# Shaping a minibinder for a Spiroplasma phosphatase

The target is a dual specificity protein phosphatase from an unclassified Spiroplasma, or possibly one domain of it: MKNYRKIINYLYLGDYQSKPAFCEFIVSAASDFFAQKIPNLDDQSEQVYLSDDKKELYLNLLDYPEIGTLDKKVLKAGLNFIDEHLKEEENVFVHCVWGVNRSASLVFIYLVINNHLSQDNFHSAWKQFKKNYSRANPNPAYWHYLNHEFPYNDLKNK

The starting design is a 93-residue minibinder: SPELRRRLREIIERLLRLIDRIRRVREAEDRRELEEIEREFKQVKARAEQDPDLVNVPWYAQQGIYMAEYLLEGYIVPPSQFNLLRRGRRLVR

Co-folded model of the target and the binder:
Amino acid sequence: MKNYRKIINYLYLGDYQSKPAFCEFIVSAASDFFAQKIPNLDDQSEQVYLSDDKKELYLNLLDYPEIGTLDKKVLKAGLNFIDEHLKEEENVFVHCVWGVNRSASLVFIYLVINNHLSQDNFHSAWKQFKKNYSRANPNPAYWHYLNHEFPYNDLKNK
Amino acid sequence: SPELRRRLREIIERLLRLIDRIRRVREAEDRRELEEIEREFKQVKARAEQDPDLVNVPWYAQQGIYMAEYLLEGYIVPPSQFNLLRRGRRLVR
């Protein structure tokens, strides 16, 4: 539980207390930490906060098990941030609280969309992902989304 | 059904008591009690997994397991994780 894992070059995943020092850019995929940034927002309805130095992206992703919890706009913001920095060969650390649901799901989606994992079969792609990141344990809402929206065509049209 | 509602109430009440215990133990840093709480969360999870009508109960129990493991390793559990009391209660209605 308490560690990070290298997923692909420049992309790292783990719990909120395991950020490697060499990762300059952070995606905080947890409403838990987003809530702390709400006073800094110009528009209080925003679900995404980018730090002033543009190195830390906070996503309002809820860890609720009810189907329909996920917000595609928020996921897309996270995916775009990861893609932007990986293309510049900059190290990105993606986390939530435990590193098992929200952050793991976001990274899995990124890998599928960018053809690092199979786009043809969800269970095959998931099996490959779990080989590298065995901690992944999506909640019912995230599992339902990951399975039923595969291969995430709505999130590819950026 | 009345029988399903009774089973759900019993297991959710057990879950809520465990969450309350782990909140109190967090401040006392009692490692033996944390290990017992983790064990009991695992028992709740296993029982709930055997009952397909208890759809989200295994997930709530799993959050308790993570909290106990984090505390045993000396890590800080964010206060938001205790929201399980409010969310778990919704399963009974």

The site is made mostly of target loops. Trp98 lies at its center, beside Val97 and Val100. Around them are Met1, Asp15 to Gln17, Asp32 and Phe33, Asp63 to Glu66, and Asn137 to Pro140. The binder covers this surface with helix 3, helix 4 and the loop between them.

All structures and binding effects here are computed, not measured. Each round applies its replacements to the running best, which is initially the starting design.

## Around the target's Trp98

Round 1. If we make W59Q/Q81E, do we lose affinity?

Prediction: Yes, affinity falls steeply, and no reliable bound structure emerges. In the starting design, Trp59 of helix 3 lies against the target's Asp63, Pro65, Asn139 and Pro140, while Gln81 of helix 4 hydrogen-bonds to the target's Asp32 and Trp98. Glutamine cannot supply a broad ring surface, and glutamate would bring negative charge near target aspartates. Either could be responsible.

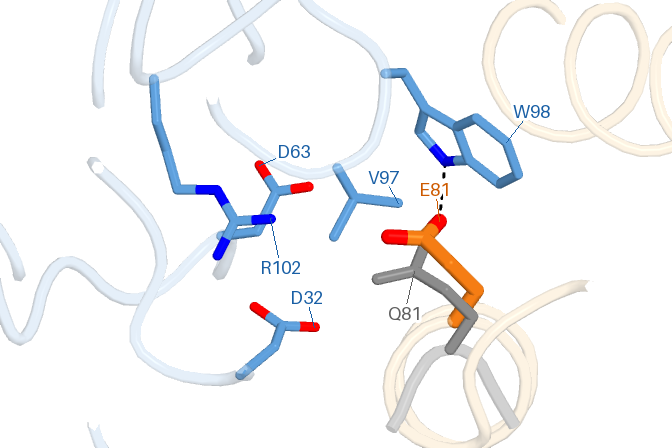
Q81E with the target's Asp32, Asp63, Val97, Trp98 and Arg102; in close-ups, old side chains are gray, new ones orange and target residues blue. Throughout, dashed lines are the polar contacts of just the one model drawn; the text goes by what most predictions agree on, which may be fewer bonds.

Round 2. Consider M67S/Q81K. Does it raise, lower or preserve binding?

Prediction: It roughly preserves it, and the running best stands. The binder's Lys81 gives up glutamine's hydrogen bonds for a salt bridge with the target's Asp63, though it also nears the positive Arg102. On helix 3, Ser67 only grazes the target's Trp98, where methionine rested firmly. The gains and losses may cancel.

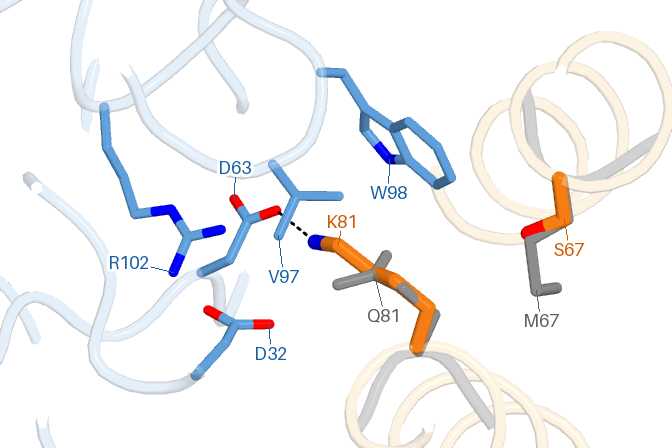
M67S/Q81K with the target's Asp32, Asp63, Val97, Trp98 and Arg102.

## Helix 3 and the adjoining loop

Round 3. Is the Y70L/I76N variant a poorer binder than the running best?

Prediction: Yes, a far poorer one, with no dependable placement on the target. Tyr70 of helix 3 had touched the target's Met1, Tyr16 and Trp98 and hydrogen-bonded to Asp15, a bond leucine cannot make. The loop's Ile76 had bonded to the target's Tyr16 and Gln17 through its backbone. Asparagine could do likewise, but might alter the loop's shape.

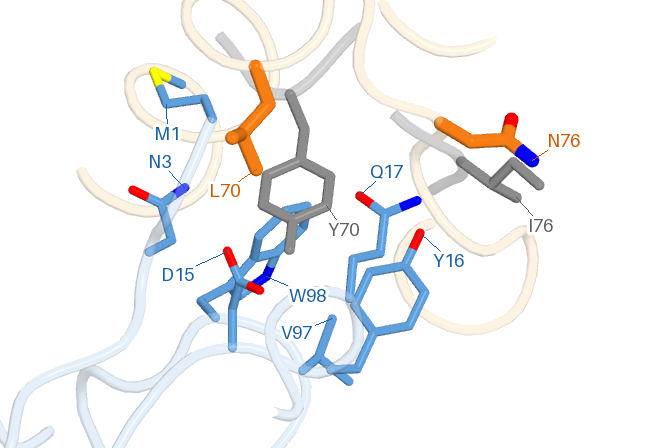
Y70L/I76N with the target's Met1, Asp15, Tyr16, Gln17 and Trp98.

Round 4. Does making Y66F/Y70L/Y75K/I76V cost us affinity?

Prediction: Yes, a great deal. The binder's Phe66 still meets the target's Trp98 and Val100, but without a hydroxyl it cannot bond to Asn137. Leu70 keeps only its contact with the target's Trp98. In the binder's loop, Lys75 loses the target's Lys2, and Val76 loses the backbone bond to Gln17. Tyrosines 66 and 70 each combine a ring with a hydrogen bond, which may explain the loss, though neither is replaced alone.

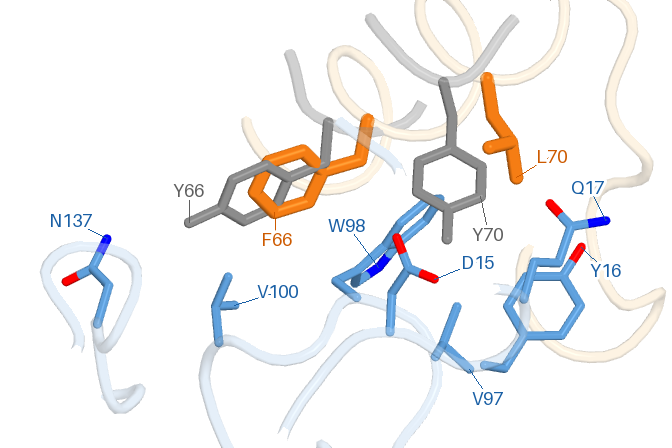
Y66F and Y70L with the target's Asp15, Tyr16, Trp98, Val100 and Asn137.

Round 5. Consider W59L/M67F/Y70V/P78L. Does binding rise, fall or hold?

Prediction: It falls. The binder shifts on the target, and Leu59 reaches only Pro140 among tryptophan's former partners. Val70 touches the target's Trp98 and Val100 but leaves Asp15, and the binder's hydrogen bonds to Trp98 from Gln63 and to Asn137 from Tyr66 disappear. Phe67 and Leu78 keep their predecessors' partners, so the smaller side chains at 59 and 70 are the likelier cause.

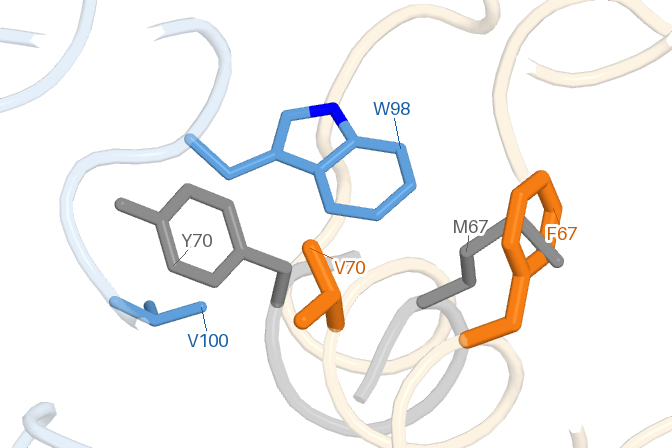
M67F and Y70V with the target's Trp98 and Val100, the old binder laid onto the new pose.

Round 6. Does the Y70F/P78E variant bind more poorly than the running best?

Prediction: Yes, it is a poorer binder. Phe70 stays beside the target's Asp15 and Trp98 but cannot hydrogen-bond to the aspartate. In the binder's loop, Pro78 had nestled among the target's Tyr16, Phe33 and Val97. Glu78 gains a backbone bond to Tyr16, but loses Val97 and brings charge to a nonpolar patch. Both replacements plausibly contribute, and the starting design remains the running best.

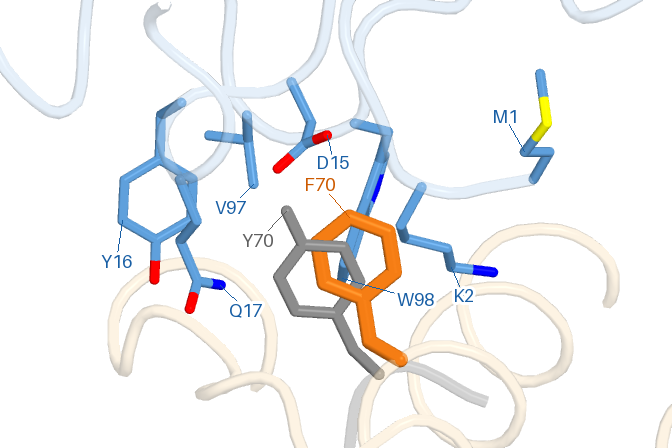
Y70F with the target's Met1, Lys2, Asp15, Tyr16 and Trp98.

## The target's Asp32 and its Asp63 loop

Round 7. If we make Q63N/Q81R, do we lose affinity?

Prediction: No, we gain it, and both replacements join the running best. The binder's Arg81 forms salt bridges with the target's Asp32 and Asp63 while lying along Val97 and Trp98. Its broad charged tip spans both acids, where lysine reached only Asp63, and this probably outweighs the nearby target Arg102. The shorter Asn63 of helix 3 loses glutamine's hydrogen bond to Trp98 in this model. Arginine thus looks like the source of the gain, although it is not tested alone.

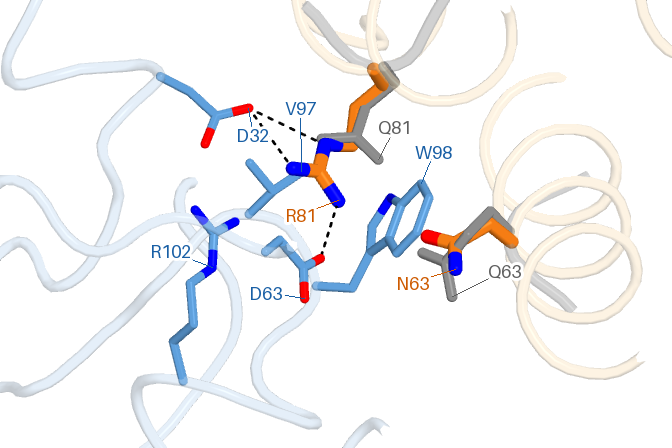
Q63N/Q81R with the target's Asp32, Asp63, Val97, Trp98 and Arg102.

Round 8. Consider N56Y/R87H. Does it raise, lower or preserve binding?

Prediction: It raises it, and this pair is also carried forward. On helix 3, Asn56 touched only the target's Pro65, whereas Tyr56 also covers Glu66 and Pro140. Flat rings generally sit well against prolines. On helix 4, His87 stays against the target's Tyr64 but gives up arginine's salt bridge with Glu66. The binder's Trp59 leaves Pro140 and gains a hydrogen bond to the backbone of the target's Asp63. The wider aromatic coverage may more than repay the lost salt bridge.

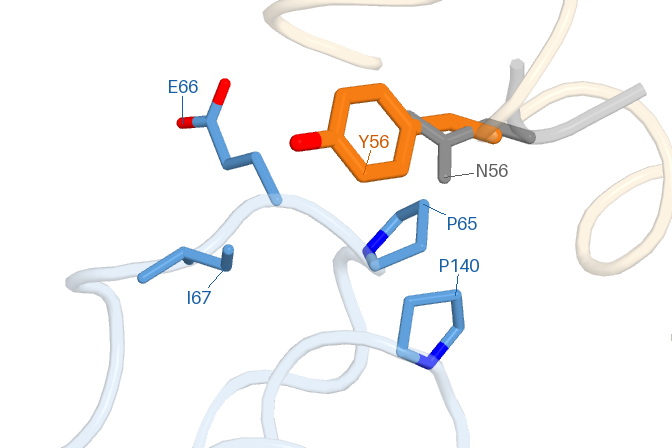
N56Y with the target's Pro65, Glu66, Ile67 and Pro140.

## The binder's loop and flanking helices

Round 9. Is the I76P/R93D variant a poorer binder than the running best?

Prediction: No, it is about equivalent, and it is not adopted. Pro76 retains the backbone hydrogen bond to the target's Tyr16 and loses the one to Gln17. Proline has no backbone NH to donate, but its carbonyl can still accept a bond. The binder's last residue makes no lasting target contact with either charge.

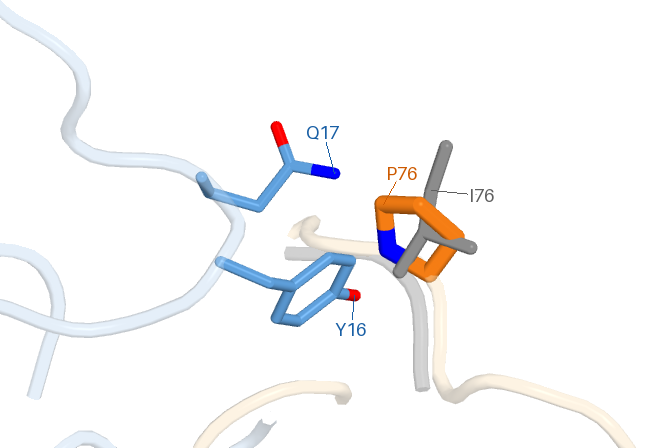
I76P with the target's Tyr16 and Gln17.

Round 10. Do we give up affinity by making Y60M/Y66W/M67Q/R89K?

Prediction: Yes, affinity drops sharply. The binder's Met60 leaves the target's Pro65, and Lys89 leaves Glu66. Trp66 still touches the target's Trp98, Val100 and Asn137, but no longer hydrogen-bonds to Asn137, while Gln67 stays against Trp98. The binder's Trp59 loses its bond to the target's Asp63, and Asn63 loses a bond to Trp98 that it makes in the running best. The damage appears spread along helix 3.

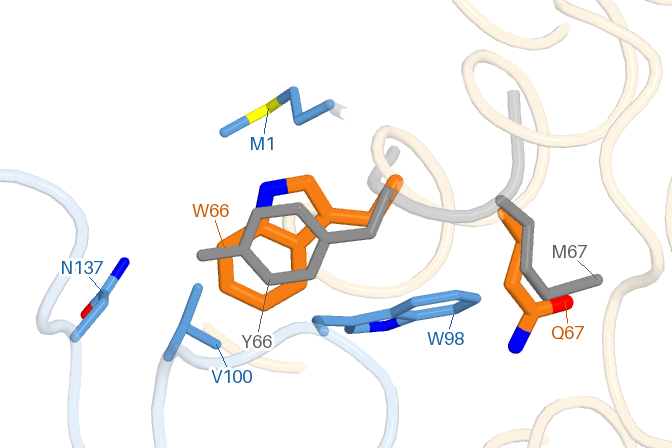
Y66W and M67Q with the target's Met1, Trp98, Val100 and Asn137.

Round 11. Consider Y56S/M67S/P78K/R81H. Is binding raised, lowered or preserved?

Prediction: It is greatly lowered, and the model cannot settle on a complex. Serine removes the binder's ring at 56, and lysine puts charge where Pro78 met the target's Tyr16, Phe33 and Val97. Histidine at 81 is short and mostly neutral, so it is unlikely to bridge the target's aspartates. M67S was tolerated in round 2, making it the weakest suspect.

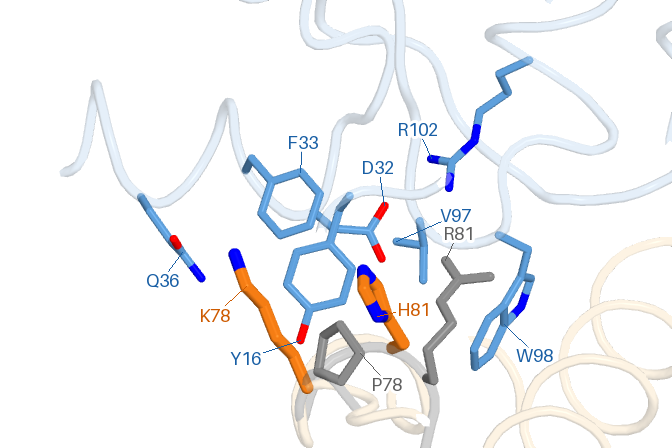
P78K and R81H with the target's Tyr16, Asp32, Phe33, Val97 and Trp98, the variant laid onto the earlier design's pose.

Round 12. Is E69F/E73V/Y75E/V77A a poorer binder than the running best?

Prediction: Yes, much poorer, with no trustworthy binding position. In the binder's loop, Tyr75 had leaned on the target's Lys2 and Val77 on Trp98, and both replacements shed nonpolar surface. Glu69 and Glu73 of helix 3 had only brushed the start of the target chain. Their share in the loss cannot be separated here.

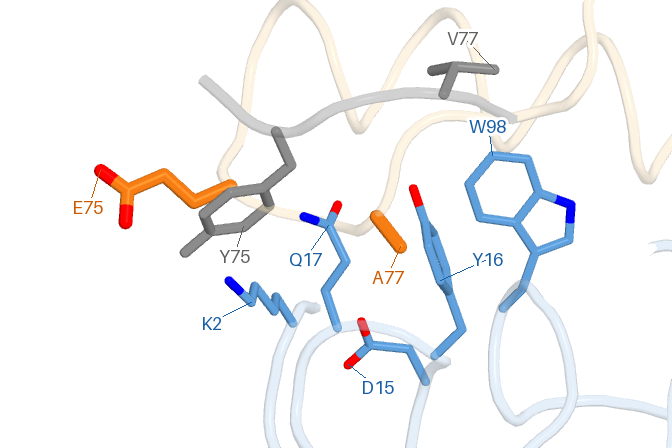
Y75E and V77A with the target's Lys2, Tyr16, Gln17 and Trp98, the variant laid onto the earlier design's pose.

Round 13. If we make V25A/Y56E/W59Q/R81E, do we lose affinity?

Prediction: Yes, heavily, and the bound arrangement becomes uncertain. The binder loses both rings that cover the target's Pro65, and Glu81 would face Asp32 and Asp63 with their own charge. Val25 of the binder had no stable target contact. As in round 1, W59Q and glutamate at 81 arrive together, so their effects remain entangled.

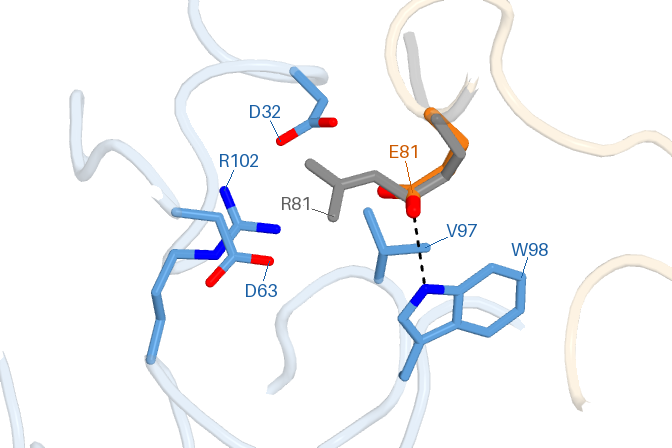
R81E with the target's Asp32, Asp63, Val97, Trp98 and Arg102.

## The rim of the interface

Round 14. Consider Q50R/I76P. Does it strengthen, weaken or preserve binding?

Prediction: It leaves binding about level, and the running best is unchanged. Position 50, on helix 2, has no persistent target contact before or after. Pro76 again keeps the backbone bond to the target's Tyr16 and now touches Gln17 without bonding to it, suggesting that the Gln17 bond is dispensable.

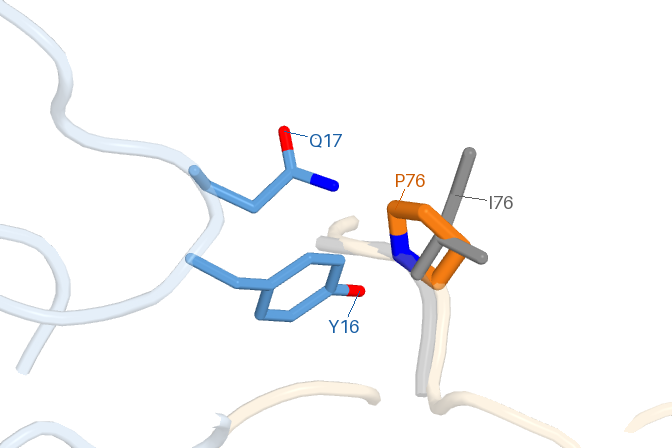
I76P with the target's Tyr16 and Gln17.

Round 15. Is the E69L/E73V variant a poorer binder than the running best?

Prediction: Yes, far poorer, and no credible complex is found. The binder's Glu69 only skims the target's Met1, and Glu73 skims Met1 and Lys2, so direct contacts do not explain the result. The glutamates might attract the target's positive amino terminus and Lys2 from a distance, or help stabilize helix 3. Either would also fit round 12.

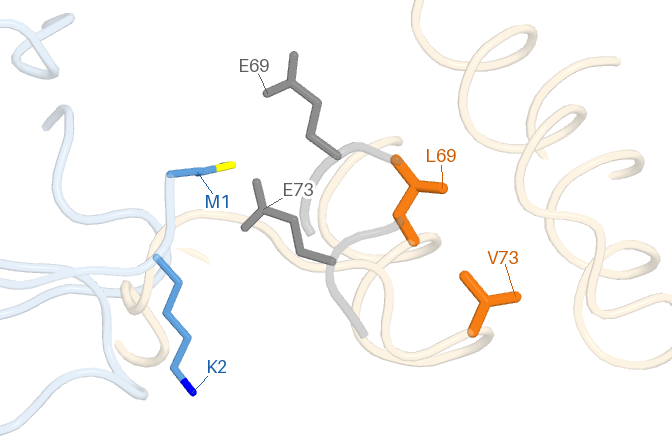
E69L/E73V with the target's Met1 and Lys2, the variant laid onto the earlier design's pose.

Round 16. If we make I22M/A28G/M67S/L91R, do we lose affinity?

Prediction: No, we gain it, and all four replacements are kept. On helix 4, Arg91 reaches the target's Glu66, which leucine did not, and the opposite charges may help. Ser67 still touches the target's Trp98, while the binder's positions 22 and 28 stay clear of the interface. The binder's Tyr70 gains a hydrogen bond to the target's Arg135, and Tyr75 gains one to the backbone of Met1, though Ile76 loses its bond to Gln17. No single replacement can be credited.

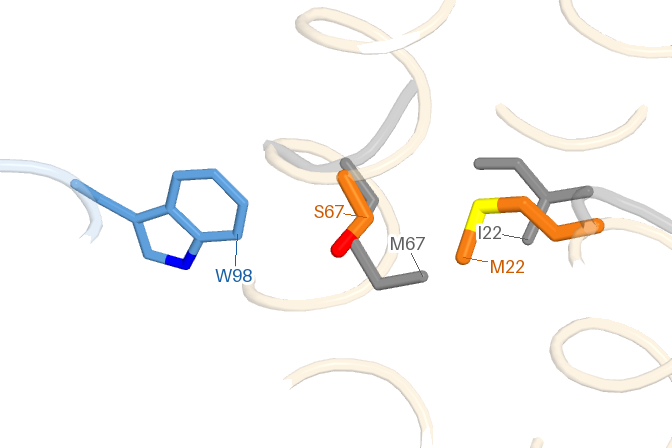
M67S and I22M with the target's Trp98.

## The resulting design

The overall best carries I22M/A28G/N56Y/Q63N/M67S/Q81R/R87H/L91R. It is predicted to bind far better than the start, with a confidently modelled interface.

Its sequence is: SPELRRRLREIIERLLRLIDRMRRVREGEDRRELEEIEREFKQVKARAEQDPDLVYVPWYAQNGIYSAEYLLEGYIVPPSRFNLLRHGRRRVR

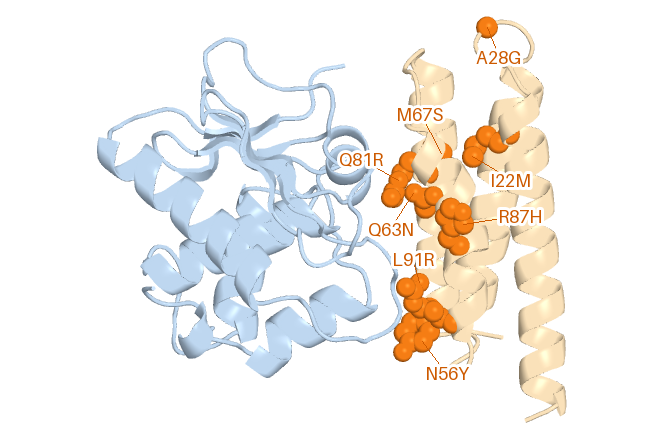
The whole final complex, with the target pale blue, the binder pale orange and side chains that differ from the start as orange spheres.

## What this target wants from a binder

The predictions favor an aromatic face on helix 3, bearing in mind that every round changes several residues. Tyr56, Trp59 and Tyr60 cover the target's Pro65 and its neighbors. Tyr66 and Tyr70 flank the target's Trp98 and use their hydroxyls to bond with Asn137 and Asp15, respectively. Smaller residues are accommodated between these rings at binder positions 63 and 67.

In the binder's loop, the models favor keeping Tyr75, nonpolar Val77 against the target's Trp98, and Pro78 against Tyr16, Phe33 and Val97. Position 76 appears to work mainly through its backbone bond to Tyr16, and it accepts proline. On helix 4, they favor arginine at 81, reaching the target's Asp32 and Asp63, with His87 against Tyr64 and Arg91 near Glu66.

Predicted binding falls in variants that put an acid at binder position 81, a charge at 78, a smaller side chain at 59, or substitutes for the tyrosines at 66 and 70. The predictions also argue against making both Glu69 and Glu73 of the binder hydrophobic, however light their contacts look.